# A minibinder for a probable ferric-uptake regulator

The target is a probable ferric-uptake regulator from Acholeplasmataceae.

Target sequence: MKTDKFIKDNNRFTKARKALLEVLKNRHLTFKELHQELSKKGFTNISTLYNNLDFFLKNNLIIEINLDGIKYYDLGKDNPYHDHDSHLHMAIKDPESGETIIKEIDYPEIYDAIKSHPVFKHYHIDYIRILVSAVKDKKNP

Starting binder sequence: SEQKRKQLQSAMDQAAAVGQKIANDVVRQDELPPSDTKARAANEAEIRALIKEYIRLIERILDLLEEMNQ

Co-folded model of the target and the binder:
Amino acid sequence: MKTDKFIKDNNRFTKARKALLEVLKNRHLTFKELHQELSKKGFTNISTLYNNLDFFLKNNLIIEINLDGIKYYDLGKDNPYHDHDSHLHMAIKDPESGETIIKEIDYPEIYDAIKSHPVFKHYHIDYIRILVSAVKDKKNP
Amino acid sequence: SEQKRKQLQSAMDQAAAVGQKIANDVVRQDELPPSDTKARAANEAEIRALIKEYIRLIERILDLLEEMNQ
């Protein structure tokens, strides 16, 4: 009985954890956005999301990024779903809808320039994340 | 010093402005038809130029921070 419940909970827990990583593929999301996307997939329990995030944060499979006081979650460098850390991440707010989208562009020379700067020559850099905050131009059709 | 602080703030403001321009061009690239290769190539060239400016400003900010700590 206890074993059967544990197996069922572990299988469901594994599916919820996989779904969490899948909704973060190629994007950054707030906690609210994570819950919304997971709810579309049938994972509505907010405590489960909180526990899964805590698990992934402790294991460096998800990282927390702050932009102007807003916390975003992204895949960590050791996560098999993770792209290279050389991407420039851009949070672009649409003032008409109030939504923020994350765009990524691949310009590793930014990363290389920062990493090679003399100010860091006596440090070991684990990773560099750059997030550009922007507002969508209202004039664009 | 106050002079260095003003220079740092100016560099940070310029970097934010360049970041906004890059974001505008990234959005434009998504909106351009895939078949309009001339416009897409011109937009990509502008992005590359803005990235170089962004790097220069980041390096300037790091230089200023290093100087302020000496």

All structures and outcomes here are computed predictions, plausible but not checked by experiment.

## Where the two helices face the target

Round 1 makes the replacement Y54F in binder helix 2 and is predicted to leave binding about the same. The tyrosine only grazes target L88, I110, I130 and V132, while phenylalanine rests against I110 and I130. Losing the hydroxyl suits these nonpolar neighbors but brings no clear advantage, so the starting design remains the incumbent, the best so far and the basis for the next round.

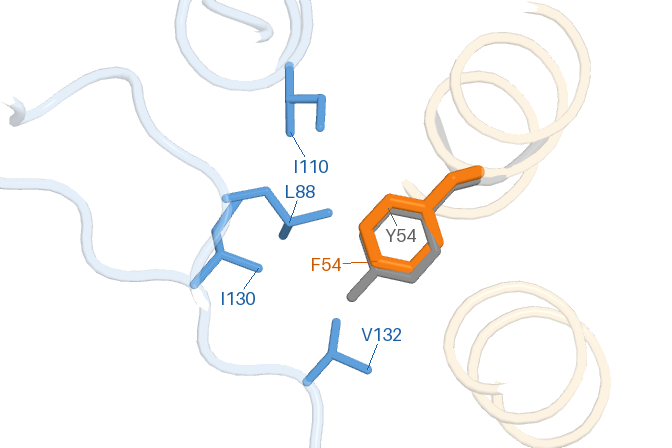
Y54F, with the old side chain in gray, the new one in orange and target L88, I110, I130 and V132 in blue. Here and below, any dashes link polar atoms that lie close in one sampled model; only those that persist from model to model count as bonds in the text.

In round 2, A23G in helix 1 is predicted to impair binding. The alanine methyl sits against target I92, whereas glycine hardly reaches I92 or M90. Binder N24 gains a hydrogen bond to the backbone of target D137, but the lost packing and glycine's low helix propensity probably outweigh it.

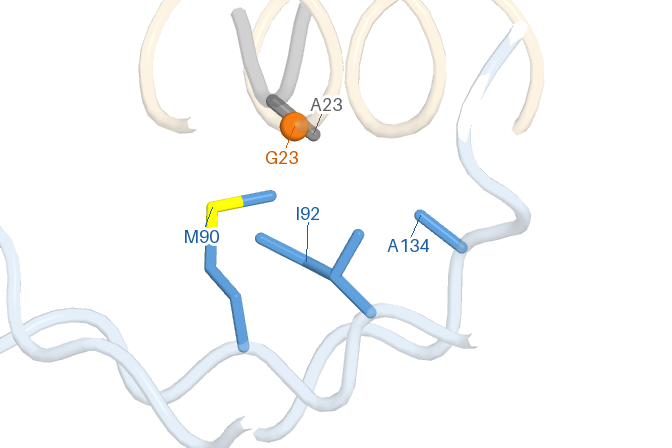
A23G beside target M90, I92 and A134.

Round 3 tries L62H in helix 2, which is computed to be strongly unfavorable. Leucine nestles among target I114, H117 and F120; with histidine, the binder cannot be placed reliably on the target. There are no new contacts to interpret, but a polar ring is plausibly a poor match for this largely hydrophobic patch.

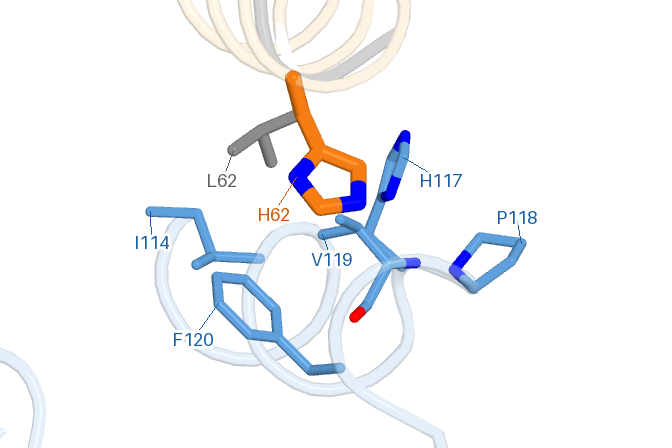
L62H, laid onto the earlier design's pose, with target I114, H117, V119 and F120.

Round 4 combines G19A/V26L/A49E and is inferior by the score. In helix 1, A19 presses on target V132, which glycine only skims, and L26 keeps valine's contacts with target K103 and I105 but loses M90. Position 49 in helix 2 has no stable contact before or after. Binder Q20 and R48 also stop packing against target A134 and Y107, respectively. Extra bulk may shift helix 1, though no single replacement can be blamed.

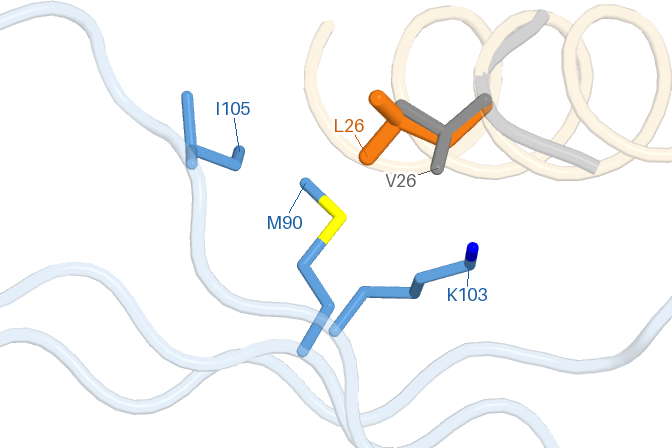
V26L with target M90, K103 and I105.

## The target's loops and the surface around I110

E31R in helix 1, the replacement in round 5, is predicted to diminish binding. Glutamate makes only slight contact with target K136. Arginine gains a hydrogen bond to the backbone of target N140 but brings its positive charge close to that lysine, and repulsion is a likely cause of the decline.

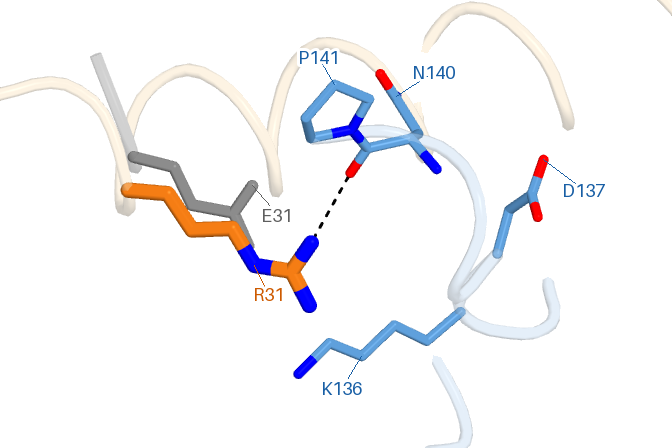
E31R near target K136, D137, N140 and P141.

Round 6 introduces N24R, also in helix 1, and is computed to be unfavorable. Asparagine lightly touches target V135 and D137, while arginine finds no lasting partner, even with the acidic D137 nearby. A short amide may fit this stretch better than a long, flexible side chain.

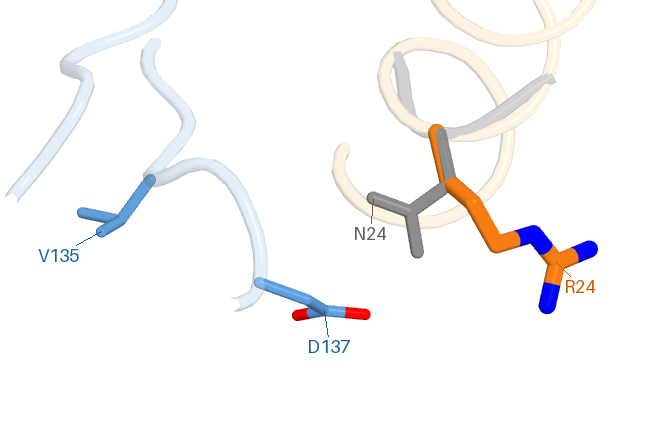
N24R beside target V135 and D137.

With E66R near the end of helix 2, round 7 leaves predicted binding essentially unchanged, and the replacement is not kept. Glutamate lies against target V119, and arginine extends the contact to P118. Tolerance of a charge reversal suggests that the hydrocarbon part of the side chain matters more here than its charged tip.

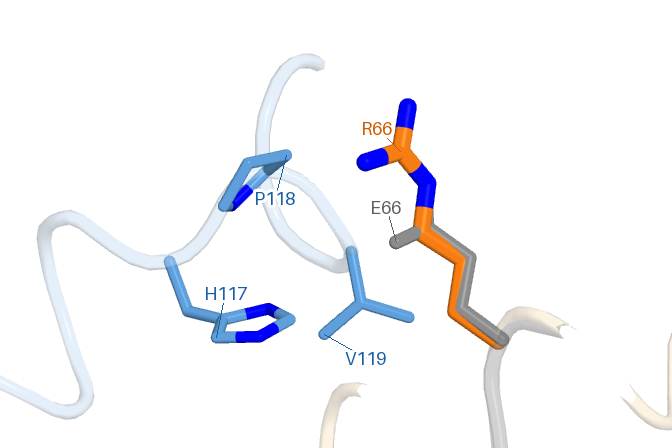
E66R with target H117, P118 and V119.

Round 8 tests Y54V in helix 2, which is inferior by the score. Of the tyrosine's light contacts with target L88, I110, I130 and V132, valine retains only the one with I110. Since phenylalanine is tolerated, the position probably benefits from a large ring that fills space, with little need for the hydroxyl.

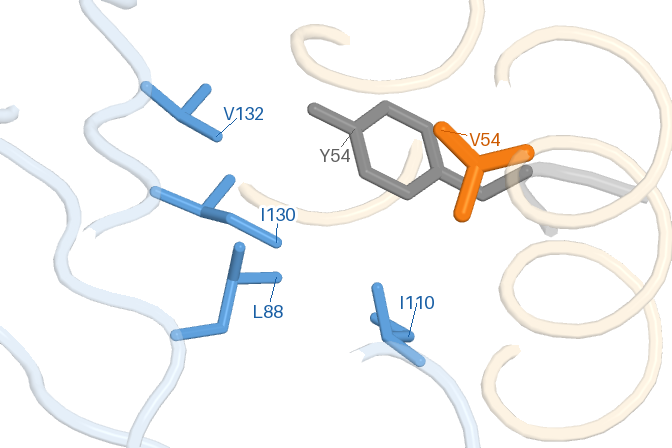
Y54V among target L88, I110, I130 and V132.

## Helix 1 along the target's strands and tail

In round 9, Q20N in helix 1 is predicted to improve binding, and the variant becomes the incumbent. Both amides rest on target A134 and hydrogen-bond to the backbone of V135. The difference appears one helical turn away, where binder N24 now hydrogen-bonds to the backbone of target V135 and D137 and lies against K136. Shortening the side chain by one methylene may draw the helix closer to this segment, apparently making up for the contact lost between binder R48 and target Y107.

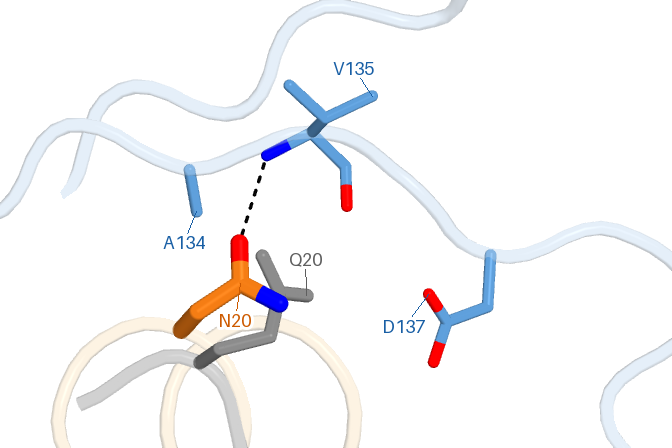
Q20N alongside target A134, V135 and D137.

Round 10 adds E31N and is about level by the score, so E31 stays. In this incumbent, the glutamate forms a salt bridge with target K136. Asparagine instead contacts target P141 and hydrogen-bonds to its backbone, while binder V27 picks up target N140. The two sets of interactions seem to be an even trade.

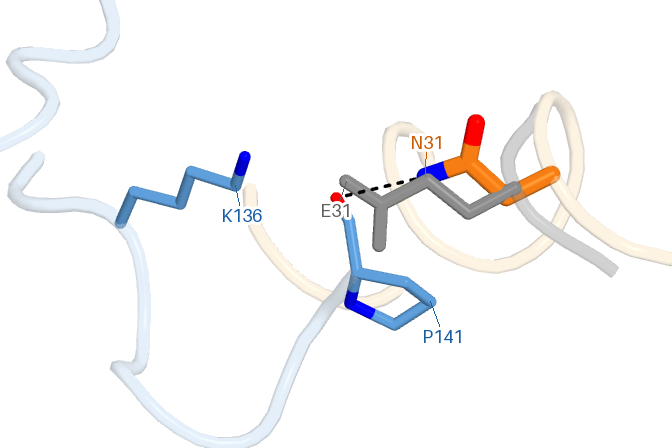
E31N with target K136 and P141.

I22W in helix 1 is predicted to boost binding in round 11 and is carried forward with Q20N. By this stage, isoleucine only brushes target L88, M90 and I105. Tryptophan packs against target L88, M90 and I110, so its broad indole probably fills hydrophobic space between the target's strands and helix. The gain comes although binder I47 and I51 lose their packing with target Y107 and I110, respectively.

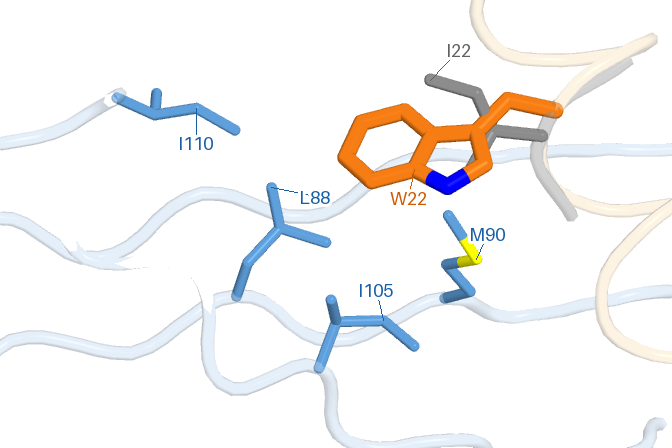
I22W among target L88, M90, I105 and I110.

## Around target H117 and V132

Round 12 makes three replacements in helix 2, I55F/L62E/D63S, and is predicted to impair binding severely. In the incumbent, I55 lies against target E109 and I110, L62 sits among target I114, H117 and F120, and D63 hydrogen-bonds to target H117. The variant yields no trustworthy arrangement of the complex. Burying a charge at position 62 is a reasonable suspect, given L62H, but the three effects cannot be separated.

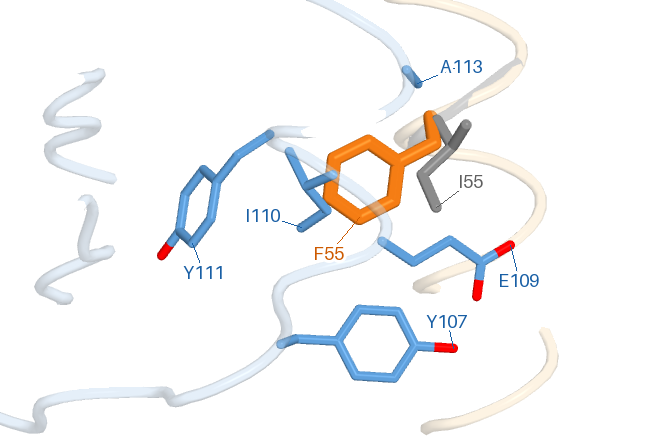
I55F, laid onto the earlier design's pose, with target Y107, E109, I110 and A113.

In round 13, A15L/G19S/E66M is computed to be favorable, and all three replacements join the incumbent. In helix 1, position 15 has no persistent target contact before or after, and S19 skims target V132 as glycine does. In helix 2, M66 adds target P118 to the glutamate's contacts with H117 and V119. Elsewhere, binder Y54 settles against target I110, and binder N20 stops packing against target A134. Methionine's flexible, nonpolar chain suits a proline and valine surface, but it is not tested alone and cannot be given the credit.

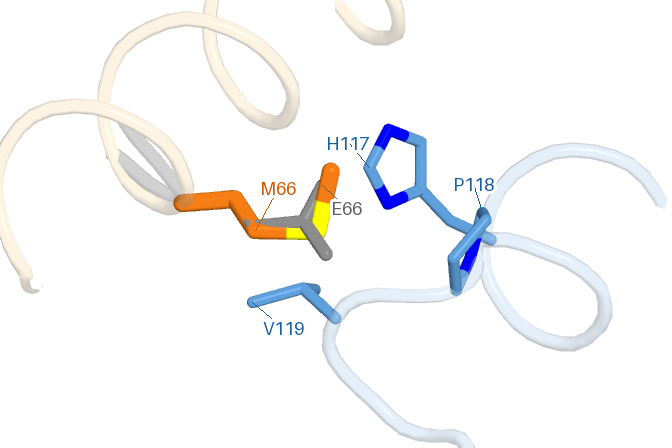
E66M beside target H117, P118 and V119.

Round 14 tries S19R, which is predicted to diminish binding. Arginine presses against target V132, where serine makes only slight contact, and binder W22 loses its packing with target I105. A long side chain one turn from the tryptophan may disturb how that ring sits.

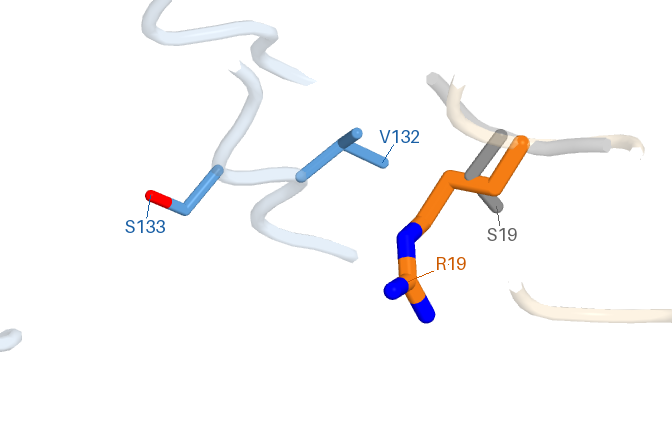
S19R next to target V132 and S133.

Y54F/L62Y/D63F in helix 2 is far inferior by the score in round 15. Position 54 trades target I110 for I130. Y62 touches target H117 and V119 but gives up leucine's contact with F120, and F63 loses the aspartate's hydrogen bond to target H117 without finding another partner. Some contacts appear elsewhere, but binder W22, A23 and V27 lose target I105, M90 and K136, respectively. Because Y54F alone is neutral in the starting design, suspicion falls mainly on positions 62 and 63.

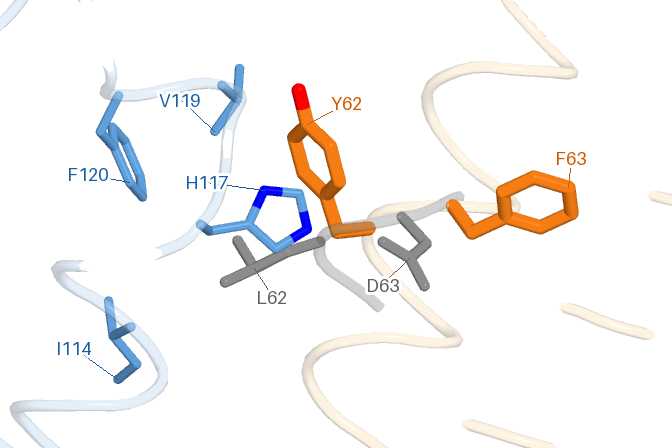
L62Y/D63F with target I114, H117, V119 and F120.

In round 16, S19Y is computed to be unfavorable. Tyrosine turns serine's light touch on target V132 into packing, and the contacts alone do not explain the decline. Every variant that packs position 19 against V132, whether with alanine, arginine or tyrosine, falls behind its incumbent. This suggests limited room, although the alanine comes with other replacements.

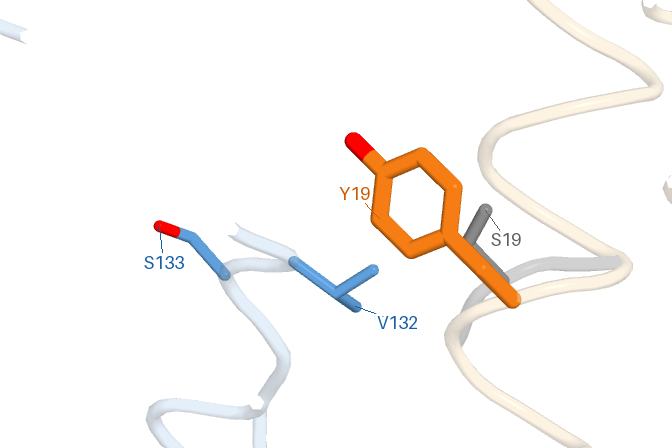
S19Y next to target V132 and S133.

## The C-terminal end of helix 1

Round 17 tests V26M, with no appreciable change in predicted binding, and the incumbent stands. Methionine covers target M90, K103 and I105 just as valine does, while binder W22 loses I105. The longer nonpolar chain seems to fit without adding anything. The same W22 contact disappears with S19R, so its loss is unlikely to be the whole explanation there.

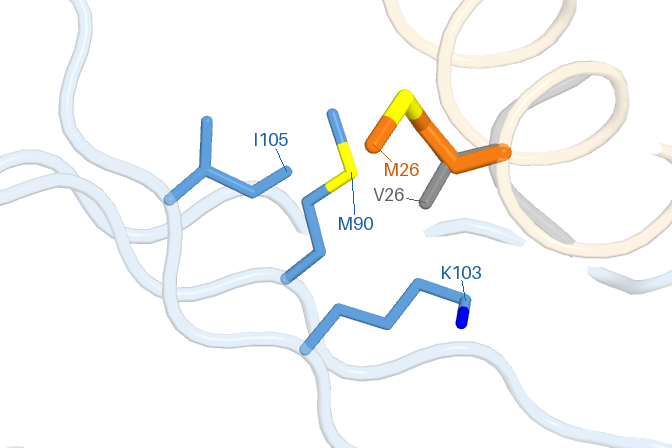
V26M with target M90, K103 and I105.

Round 18 repeats E31N on the current incumbent and is again computed to be neutral, so it is not adopted. The salt bridge to target K136 gives way to packing against P141. Binder N24 gains hydrogen bonding to target N140, and binder V27 shifts from target K136 to N140. The target's tail appears able to settle against the binder in either way.

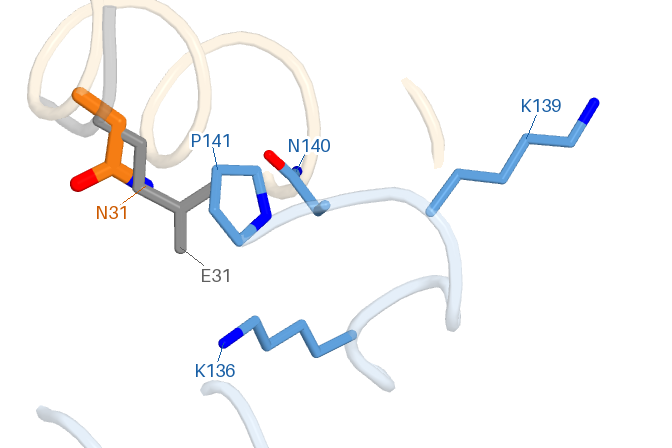
E31N near target K136, K139, N140 and P141.

## The whole interface

The best design overall comes from round 13 and carries A15L/G19S/Q20N/I22W/E66M. It is far superior to the starting design by the score, and its interface is predicted with confidence.

Final binder sequence: SEQKRKQLQSAMDQLAAVSNKWANDVVRQDELPPSDTKARAANEAEIRALIKEYIRLIERILDLLMEMNQ

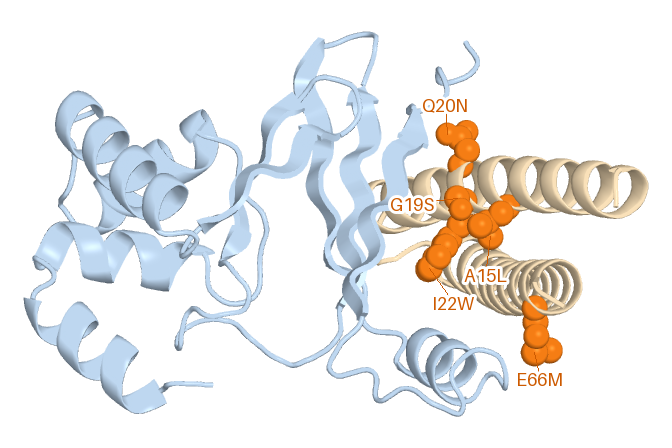
The whole final complex, with the target in pale blue, the binder in pale orange and the side chains that differ from the start as orange spheres.

On binder helix 1, the predictions favor a nonpolar face with side chains sized to the target's strands. Tryptophan at position 22 spans target L88, M90, I105 and I110. Alanine at 23 fits against target M90 and I92, valine or methionine at 26 covers target M90, K103 and I105, and V27 reaches target I92 and I101. Position 19 does best with a very small residue, serine or glycine.

Along the polar edge, they favor short amides at binder positions 20 and 24, which hydrogen-bond to the target backbone at V135 and D137. Binder D30 and E31 pair with target K103 and K136, though D30 is never varied and asparagine serves about equally well at 31.

On helix 2, the predictions favor an aromatic ring at 54 and leucine at 62, the latter against target H117 and F120. Binder I51, I55 and I58 cover the target surface from Y107 to I114, D63 hydrogen-bonds to target H117, and M66 lies over target P118 and V119, although the individual contributions of these residues are not isolated.

The changes to avoid are bulk at 19, glycine at 23, arginine at 24 or 31 and a small side chain at 54. The strongest warning concerns polar or charged residues at 62, since every large predicted loss of binding involves replacing that leucine.